# Minibinder design against a Pseudomonadota peptidase

Target peptidase: MRKLLPLCFLIITKTVSADVSENLDYVYYTVNADPNDSLLSVLNKASPIKINNHTFHGLTKWYVKWNYRWFEQPDGRCKITKVTTTYTSSIKLPELTGADSAQEQAFNNYLTALRTHELGHYDIGKQAANVIDSGIASLPEMSSCKELEATANGLGYQILDEYKIKEKQYDADTGHGKTQGAWLGGGGSTTASAPP

Starting binder: MELPTITEEDRARVFEAIDRVLAESADVDDAEVIFARLREALSEFLERYELEERVVEIPDGLIPILILRGADGQPPLVQVFNLPEPRD

Predicted complex (target, then binder):
């Protein structure tokens, strides 16, 4: 009895792997309370966040890296096989020292609202990273790797530009955190969160 | 020069090393620093395979590309990565 070994063609389905890794760092700067001065004044003096002669108390920076690889067919057709997207962010916030009970309570209320606002910026950048990751992973096979590369990178930068506009709208809608409670009053044009 | 076929084992190990370097370099904004780390991480494979480091200019910036070549007719291994935007 002859046993025929079946020729098993393993159909390797090339599943595009798409994943976003993220890291968030909080960076604090020290603010020394003064019983003879307002919280707003001591925050303005201590803050390192200076943009165009304006002082801010919170700043979110975020970065998206997209990394991908492809497979090129013998005829030059080219398809994404894996996308790895990294989302890194830092939120810079004040840390108050030496305050009495009243100043500490007012600061904690302010900091809670400011952190909430900065996390809104963080969430916008996170959405950008997710949209970039899935967008590049979903690209169809193209007639050349040159075309695929241009399309993938163009999509990444287009999405970044769209989400910068969303950050500007977020700041406009919230008054840079003011409508969320990031407001100490007084001092003319007080703006808690730095623009993106 | 005739280069050997990149084996499936070497392909997996190369991409594992690339993935590690890129994860460790998430906050690096200098392509030459990343390329240097990649050359070091891939050094054992460079005895057999040919490495090409390319930077492609596009309107919005520069796109680093790492290419590892084996035998003629074998598609090269290609890894593309962007750099973080310097200002946000």
């Amino acid at each position: 009895m002859r046993k025929l070994l079946p020729l098993c063609f393993l159909i390797i389905t090339k599943t595009v792997s798409a994943d976003v890794s993220e890291n968030l760092d909080y960076v604090y700067y020290t603010v020394n309370a003064d019983p003879n001065d307002s919280l707003l004044s001591v925050l303005n003096k201590a803050s390192p966040i200076k943009i165009n002669n304006h002082t801010f108390h919170g700043l979110t920076k975020w970065y998206v890296k997209w990394n991908y690889r492809w497979f090129e067919q013998p005829d030059g057709r080219c398809k994404i096989t894996k996308v790895t997207t990294t989302y890194t962010s830092s939120i810079k916030l004040p840390e108050l020292t030496g305050a009495d009970s009243a100043q500490e309570q007012a600061f904690n209320n302010y900091l809670t609202a400011l952190r909430t606002h900065e996390l809104g910026h963080y969430d916008i950048g996170k959405q950008a990273a997710n949209v970039i990751d899935s967008g590049i992973a979903s690209l169809p096979e193209m007639s050349s790797c040159k075309e695929l590369e241009a399309t993938a990178n163009g999509l990444g930068y287009q999405i970044l530009d769209e989400y910068k506009i969303k950050e500007k709208q977020y700041d406009a809608d919230t008054g840079h955190g003011k409508t969320q409670g990031a407001w100490l009053g007084g001092g003319g044009s007080t703006t808690a969160s730095a623009p993106p | 020069m005739e280069l050997p076929t990149i084996t499936e084992e070497d392909r997996a190990r190369v991409f594992e090393a690339i993935d590690r370097v890129l994860a460790e370099s998430a906050d690096v904004d200098d392509a030459e620093v990343i390329f240097a780390r990649l050359r070091e991480a891939l050094s054992e494979f460079l005895e057999r395979y040919e490495l090409e480091e390319r930077v492609v200019e596009i309107p919005d910036g520069l796109i680093p590309i790492l290419i590892l070549r084996g035998a003629d007719g074998q598609p090269p291994l290609v890894q593309v990565f962007n750099l973080p935007e310097p200002r946000d």

All structures and effects on binding described here were computed, and none was measured in the laboratory.

## Binder strands and loops

The first step, L62T/L83V, gave stronger predicted binding and became the current lead. Neither leucine had kept a steady contact with the target, whereas Thr62 in the binder's second strand and Val83 in its third both grazed target Tyr157. Such β-branched residues suit strands, which may have mattered more than these faint contacts.

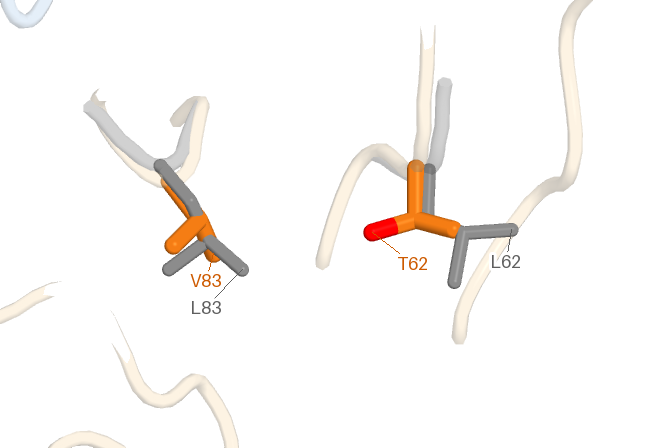
L62T/L83V, with no target residue near enough to draw; close-ups show old side chains in gray, new ones in orange and target residues in blue. Each close-up shows one of several predicted models, with close polar atoms joined by dashes; the description keeps to bonds found in a majority of the models.

With A26M/P86A, predicted binding stayed about the same, and the pair was set aside. In a binder loop, Ala26 had only brushed target Lys65, Thr86 and Thr88; the longer methionine lay against both threonines and reached target Ser21, Glu22 and Asn23. In another loop, Ala86 lost the proline's contact with target Tyr63, so gain and loss may have cancelled.

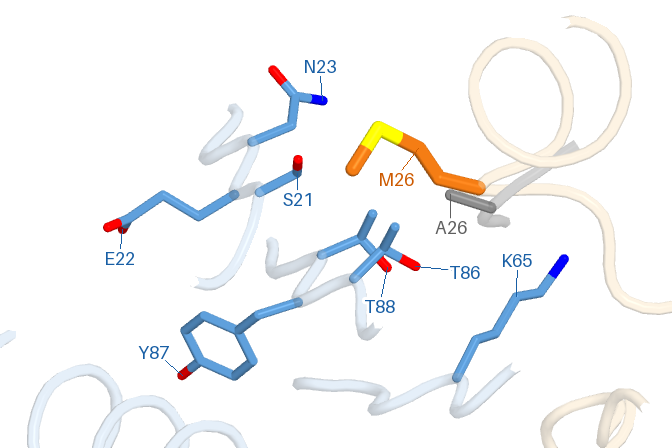
A26M beside target Ser21, Glu22, Asn23, Lys65, Thr86 and Thr88.

## The target's strand edge and neighboring sheet

L22I/V78D weakened predicted binding and was dropped. Leu22 in the binder's first helix had rested on target Asn67, and Val78 in its third strand on target Trp70. Both contacts disappeared and the binder shifted. A charged aspartate was probably a poor substitute for valine against an aromatic ring, though the isoleucine may have shared the blame.

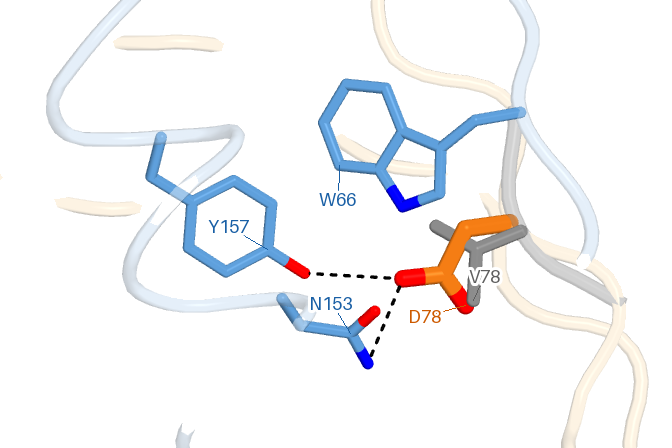
V78D with target Trp66, Asn153 and Tyr157, the old binder laid onto the new pose.

Predicted binding was far weaker after D19N/E85M, and the lead stood. Binder Asp19, on the first helix, had formed salt bridges with target Arg69 and Lys82, while loop residue Glu85 only skimmed target Tyr63. The variant could not be placed reliably on the target. Asparagine has aspartate's shape without its charge, making the loss of those bridges the likelier cause.

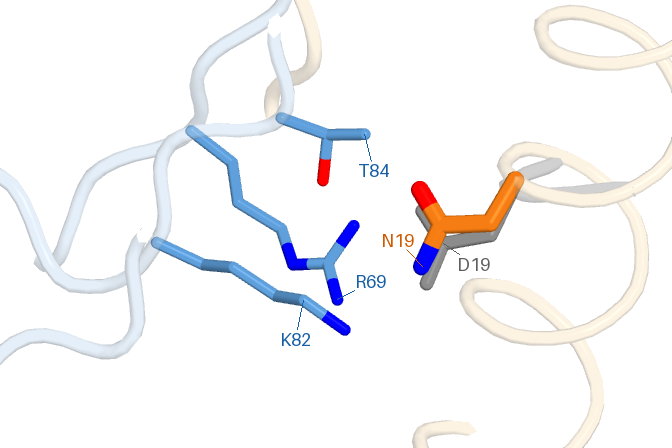
D19N near target Arg69, Lys82 and Thr84, the variant laid onto the earlier design's pose.

A26S/F81T was discarded for weaker predicted binding. Binder Ser26 settled against target Thr86. In the third strand, Phe81 had covered target Lys65 and Asn67; threonine kept touching Asn67 and hydrogen-bonded to it and to the target's Trp66 backbone, but no longer reached Lys65. The new bonds, which compete with water, may not have repaid the loss of the broad ring.

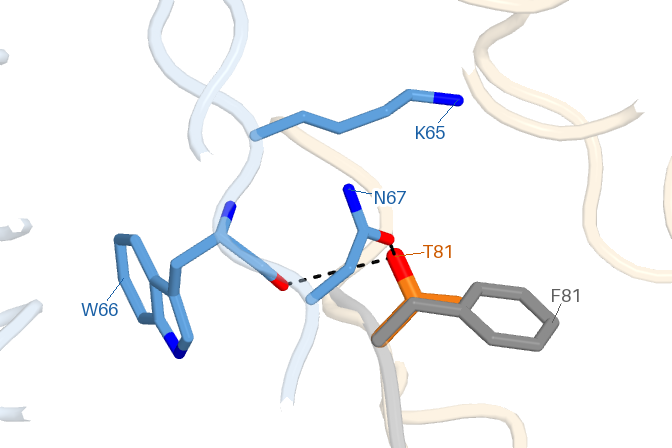
F81T next to target Lys65, Trp66 and Asn67.

The next step, N82Y/R87H, left predicted binding far weaker and was not kept. Asn82 in the binder's third strand had hydrogen-bonded to the backbone of target Val64 and Trp66, lain against Lys65 and Trp66, and paired its own backbone with Trp66. In the binder's tail, Arg87 had touched target Trp62 and Pro196 and formed a salt bridge with Glu167. No dependable complex emerged, perhaps because tyrosine could not fit where the small amide met the target's backbone.

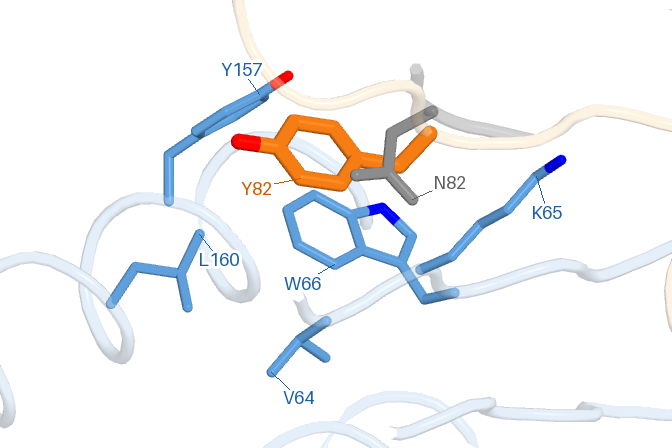
N82Y among target Val64, Lys65, Trp66, Tyr157 and Leu160, the variant laid onto the earlier design's pose.

## The target helix around Tyr157

I58M/D60K made predicted binding far stronger and took over as the current lead. Binder residues 58, in the first strand, and 60, in the following loop, leaned on target Tyr157 both before and after. Asp60, however, had sat near the like charge of target Asp161, and Lys60 formed a salt bridge with it. Turning repulsion into attraction was the most plausible source of the gain.

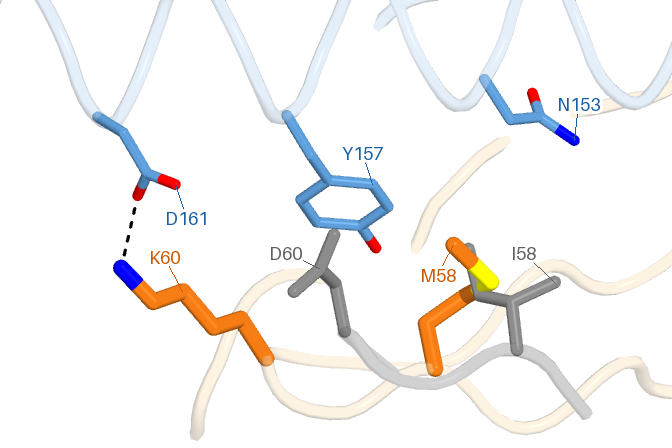
I58M/D60K facing target Asn153, Tyr157 and Asp161.

Predicted binding became far weaker with K60I/D88Y, which was dropped. Binder Ile60 still touched target Tyr157 but could not pair with Asp161. In the tail, Tyr88 lost the aspartate's light contact with target Lys61, and Arg87 left target Tyr63, its partner in this lead. The result suggested that nonpolar contact at position 60 was not enough, although the tail had changed too.

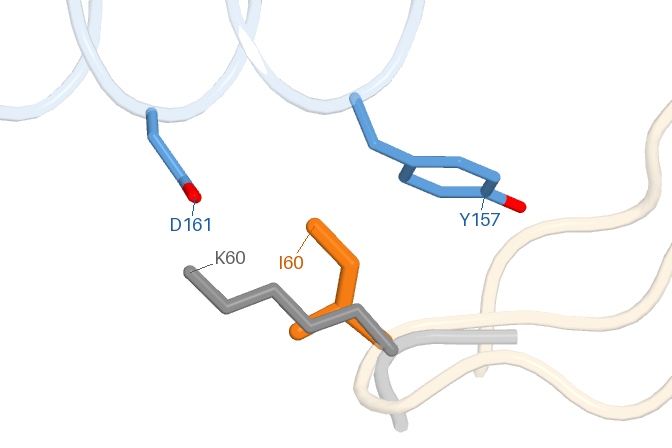
K60I alongside target Tyr157 and Asp161.

V28I/V83A also gave far weaker predicted binding and went no further. Binder loop residue 28 kept its backbone hydrogen bond to target Lys65, and Ala83 still grazed target Tyr157. The losses lay elsewhere: binder Met58 and Ile63 came off Tyr157, and Asn82 lost its bond to the target's Val64 backbone. Either replacement may have altered how the binder's strands sat against the target.

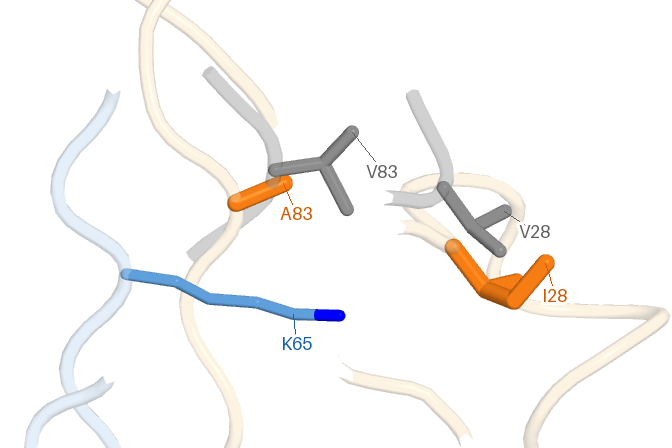
V28I/V83A, with target Lys65 drawn.

## Positions away from the interface

P4R/P64G became the current lead, with stronger predicted binding. Neither position, 4 in the binder's opening loop or 64 in its second strand, touched the target steadily before or after, so contacts did not explain the gain. Proline lacks a backbone NH, and removing it from a strand may have eased the fold.

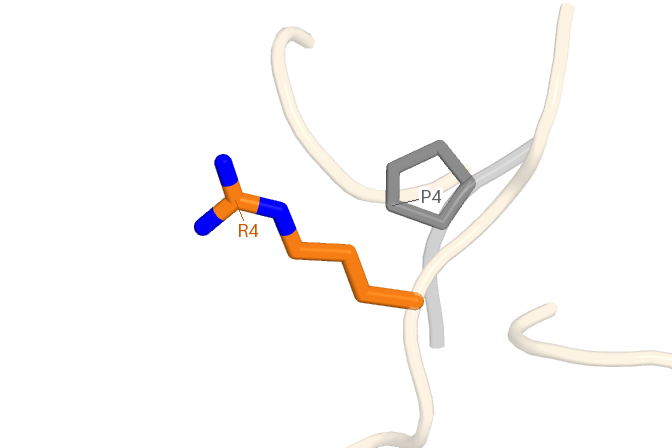
P4R, with no target residue close enough to be drawn.

## Charged and aromatic contacts across the sheet

D19Q/D88E produced far weaker predicted binding and was set aside. In the lead, binder Asp19 bridged to target Arg69 and Lys82, and Asp88 now bridged to target Lys61. The variant had no trustworthy binding position. Glu88 preserved its charge while Gln19 did not, so the result again pointed to a need for an acid at position 19.

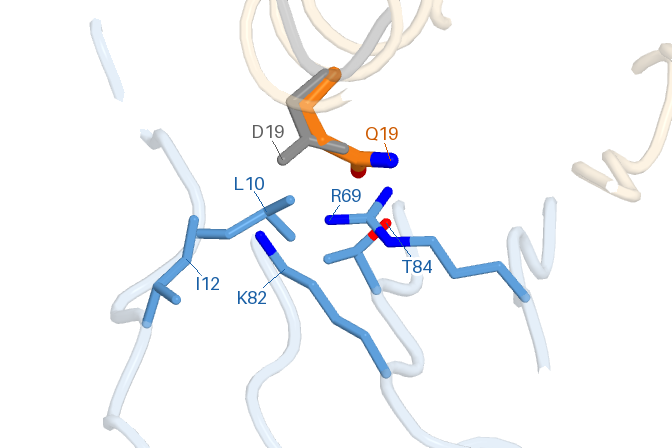
D19Q near target Arg69, Lys82 and Thr84, the variant laid onto the earlier design's pose.

After F15K/K60Q, predicted binding was far weaker, leaving the lead unchanged. Phe15 in the binder's first helix had lain against target Arg69, whereas lysine, which would be expected to repel arginine, made no lasting contact. The binder adopted a different pose, with Gln60 touching target Glu147 and hydrogen-bonding to Thr151 instead of engaging Tyr157 and Asp161. Either loss could have dislodged it.

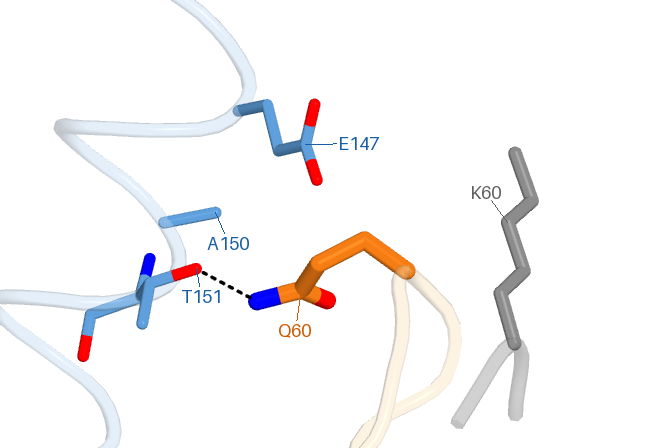
K60Q with target Glu147, Ala150 and Thr151, the old binder laid onto the new pose.

## The binder's third strand

V80F/N82W made predicted binding far weaker and was not carried forward. Binder Val80 had paired its backbone with target Tyr68 and nestled against Tyr68 and Trp70, while Asn82 held the backbone of target Val64 and Trp66. The complex could no longer be modelled with confidence. Two large rings probably crowded the junction between the paired strands.

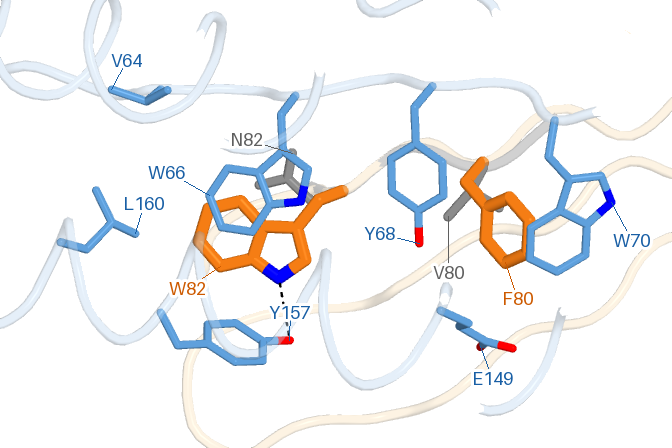
V80F/N82W among target Val64, Trp66, Tyr68, Trp70, Tyr157 and Leu160.

Weaker predicted binding ruled out F15M/N82V. Binder Met15 kept the contact with target Arg69. Val82 preserved backbone pairing and contact with target Trp66, but lost the side-chain hydrogen bonds and the contact with Lys65. Binder Pro84 moved from target Tyr63 toward Val64 and Trp66, and Gln79 settled against Arg69. Binder Met58 and Ile63 left target Tyr157, suggesting that the asparagine had helped align the interface.

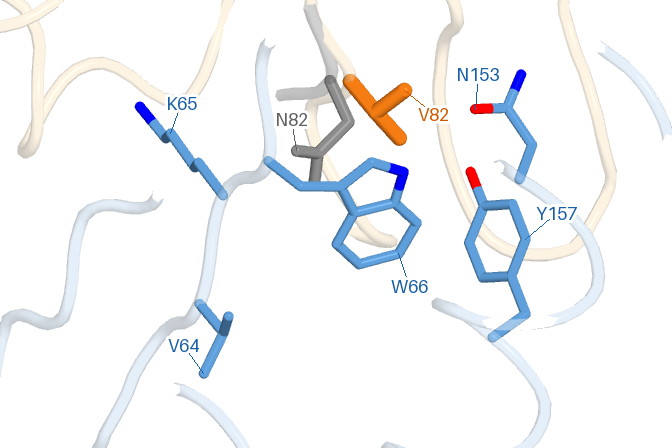
N82V with target Val64, Lys65, Trp66, Asn153 and Tyr157.

N82L/R87L was dropped as well, its predicted binding far weaker. Binder Leu87 touched target Tyr63 as the arginine had. Leu82 stayed paired with target Trp66 but, although close to asparagine in size, could not bond to the target's backbone through its side chain. This suggested that position 82 needed polarity as well as a modest size.

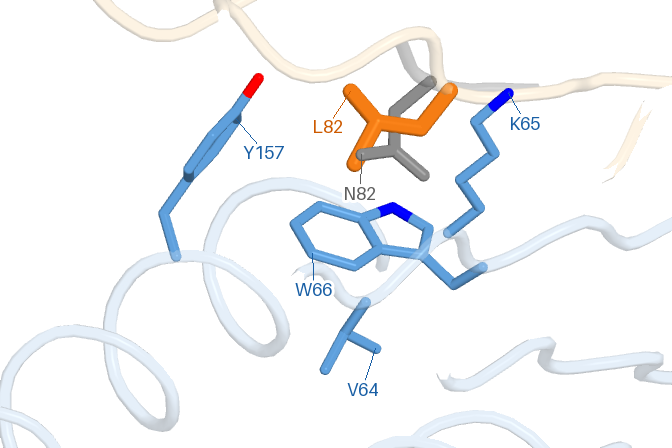
N82L beside target Val64, Lys65, Trp66 and Tyr157.

## Contacts near Arg69, Asn67 and Tyr157

F15W/M58I made little difference to predicted binding, so the lead was retained. Binder Trp15 lay against target Arg69, as suits a flat ring beside an arginine, and Ile58 still met target Tyr157. Binder Ala26 lost its backbone hydrogen bond to target Lys65. That isoleucine could return at position 58 supported Lys60 as the main source of the gain from I58M/D60K.

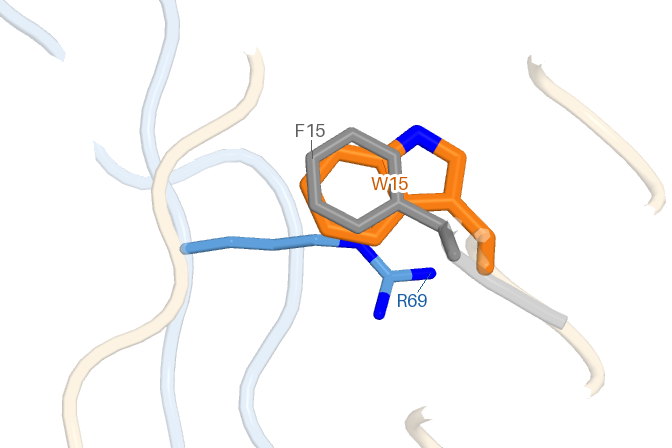
F15W next to target Arg69.

Predicted binding held roughly level with T62E/Q79E, which was not adopted. Binder Glu62 gained a backbone hydrogen bond to target Tyr157. In the third strand, Gln79 had hydrogen-bonded to target Arg69 and the Tyr68 backbone; glutamate instead formed a salt bridge with Arg69 and a hydrogen bond with Asn67. Possibly offsetting these gains, binder Ala26, Lys60 and Pro84 lost their links to target Lys65, Tyr157 and Tyr63, respectively.

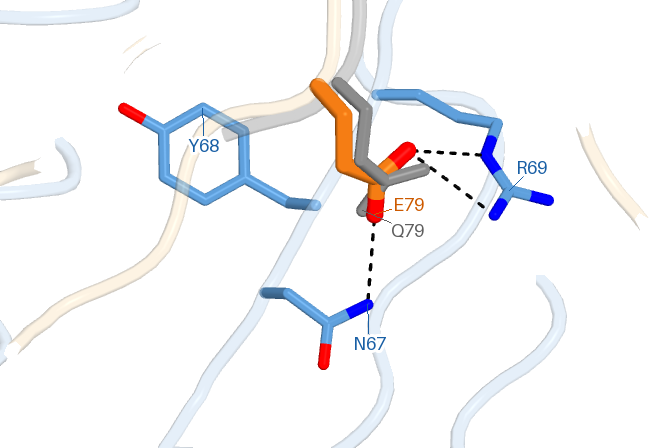
Q79E with target Asn67, Tyr68 and Arg69.

L22K/R87K left predicted binding essentially unchanged and did not displace the lead. Binder Lys22 kept leucine's contact with target Asn67 and added a hydrogen bond to it. Binder Lys87 stayed against target Tyr63 but came near the like charge of target Lys164, which may have cancelled any benefit.

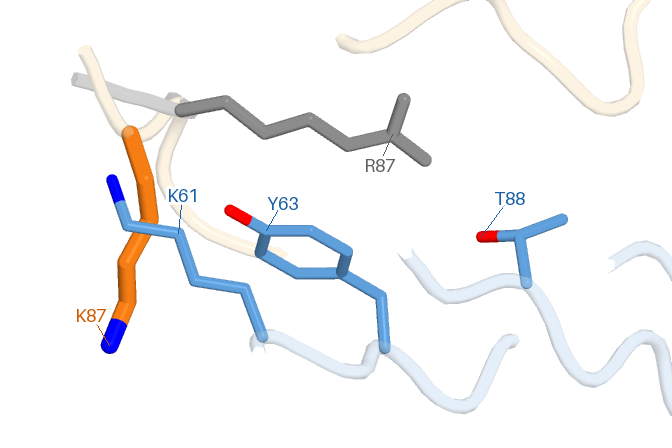
R87K near target Lys61, Tyr63 and Thr88.

## The complete interface

The best design carried P4R/I58M/D60K/T62 and V83 from the first step, together with P64G; written in full, P4R/I58M/D60K/L62T/P64G/L83V. Its predicted binding was far stronger than that of the starting binder, and its interface was modelled with confidence.

Final binder: MELRTITEEDRARVFEAIDRVLAESADVDDAEVIFARLREALSEFLERYELEERVVEMPKGTIGILILRGADGQPPLVQVFNVPEPRD

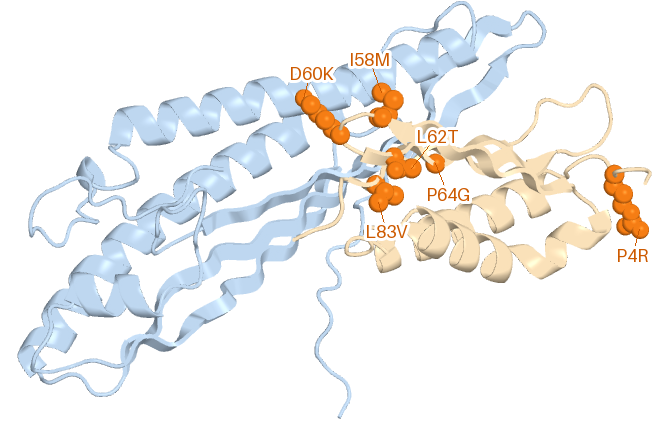
The whole final complex, with the target in pale blue, the binder in pale orange and side chains that differ from the start as orange spheres.

Since replacements came in pairs, preferences at single positions remained inferences. The predictions favored a binder strand paired with the target's edge at Trp66 and Tyr68, with compact nonpolar residues at binder positions 78 and 80 against target Trp70, phenylalanine at 81 and valine at 83. Asparagine at 82, bonding to the target's backbone, fared better than every aromatic or aliphatic alternative tried.

On the binder's first helix, the predictions favored aspartate at 19 between target Arg69 and Lys82, and an aromatic ring at 15 against Arg69. At the target's helix, they favored nonpolar residues at binder positions 58 and 63 against Tyr157, and lysine at 60 opposite Asp161. Binder positions 22, 26, 62, 79 and 87 each tolerated some change, though added contacts there brought no net predicted gain.

The changes to avoid, by these predictions, were neutralizing binder Asp19 or Lys60, placing like charges opposite target Arg69 or Asp161, crowding the paired strand, and pulling the binder away from target Tyr157.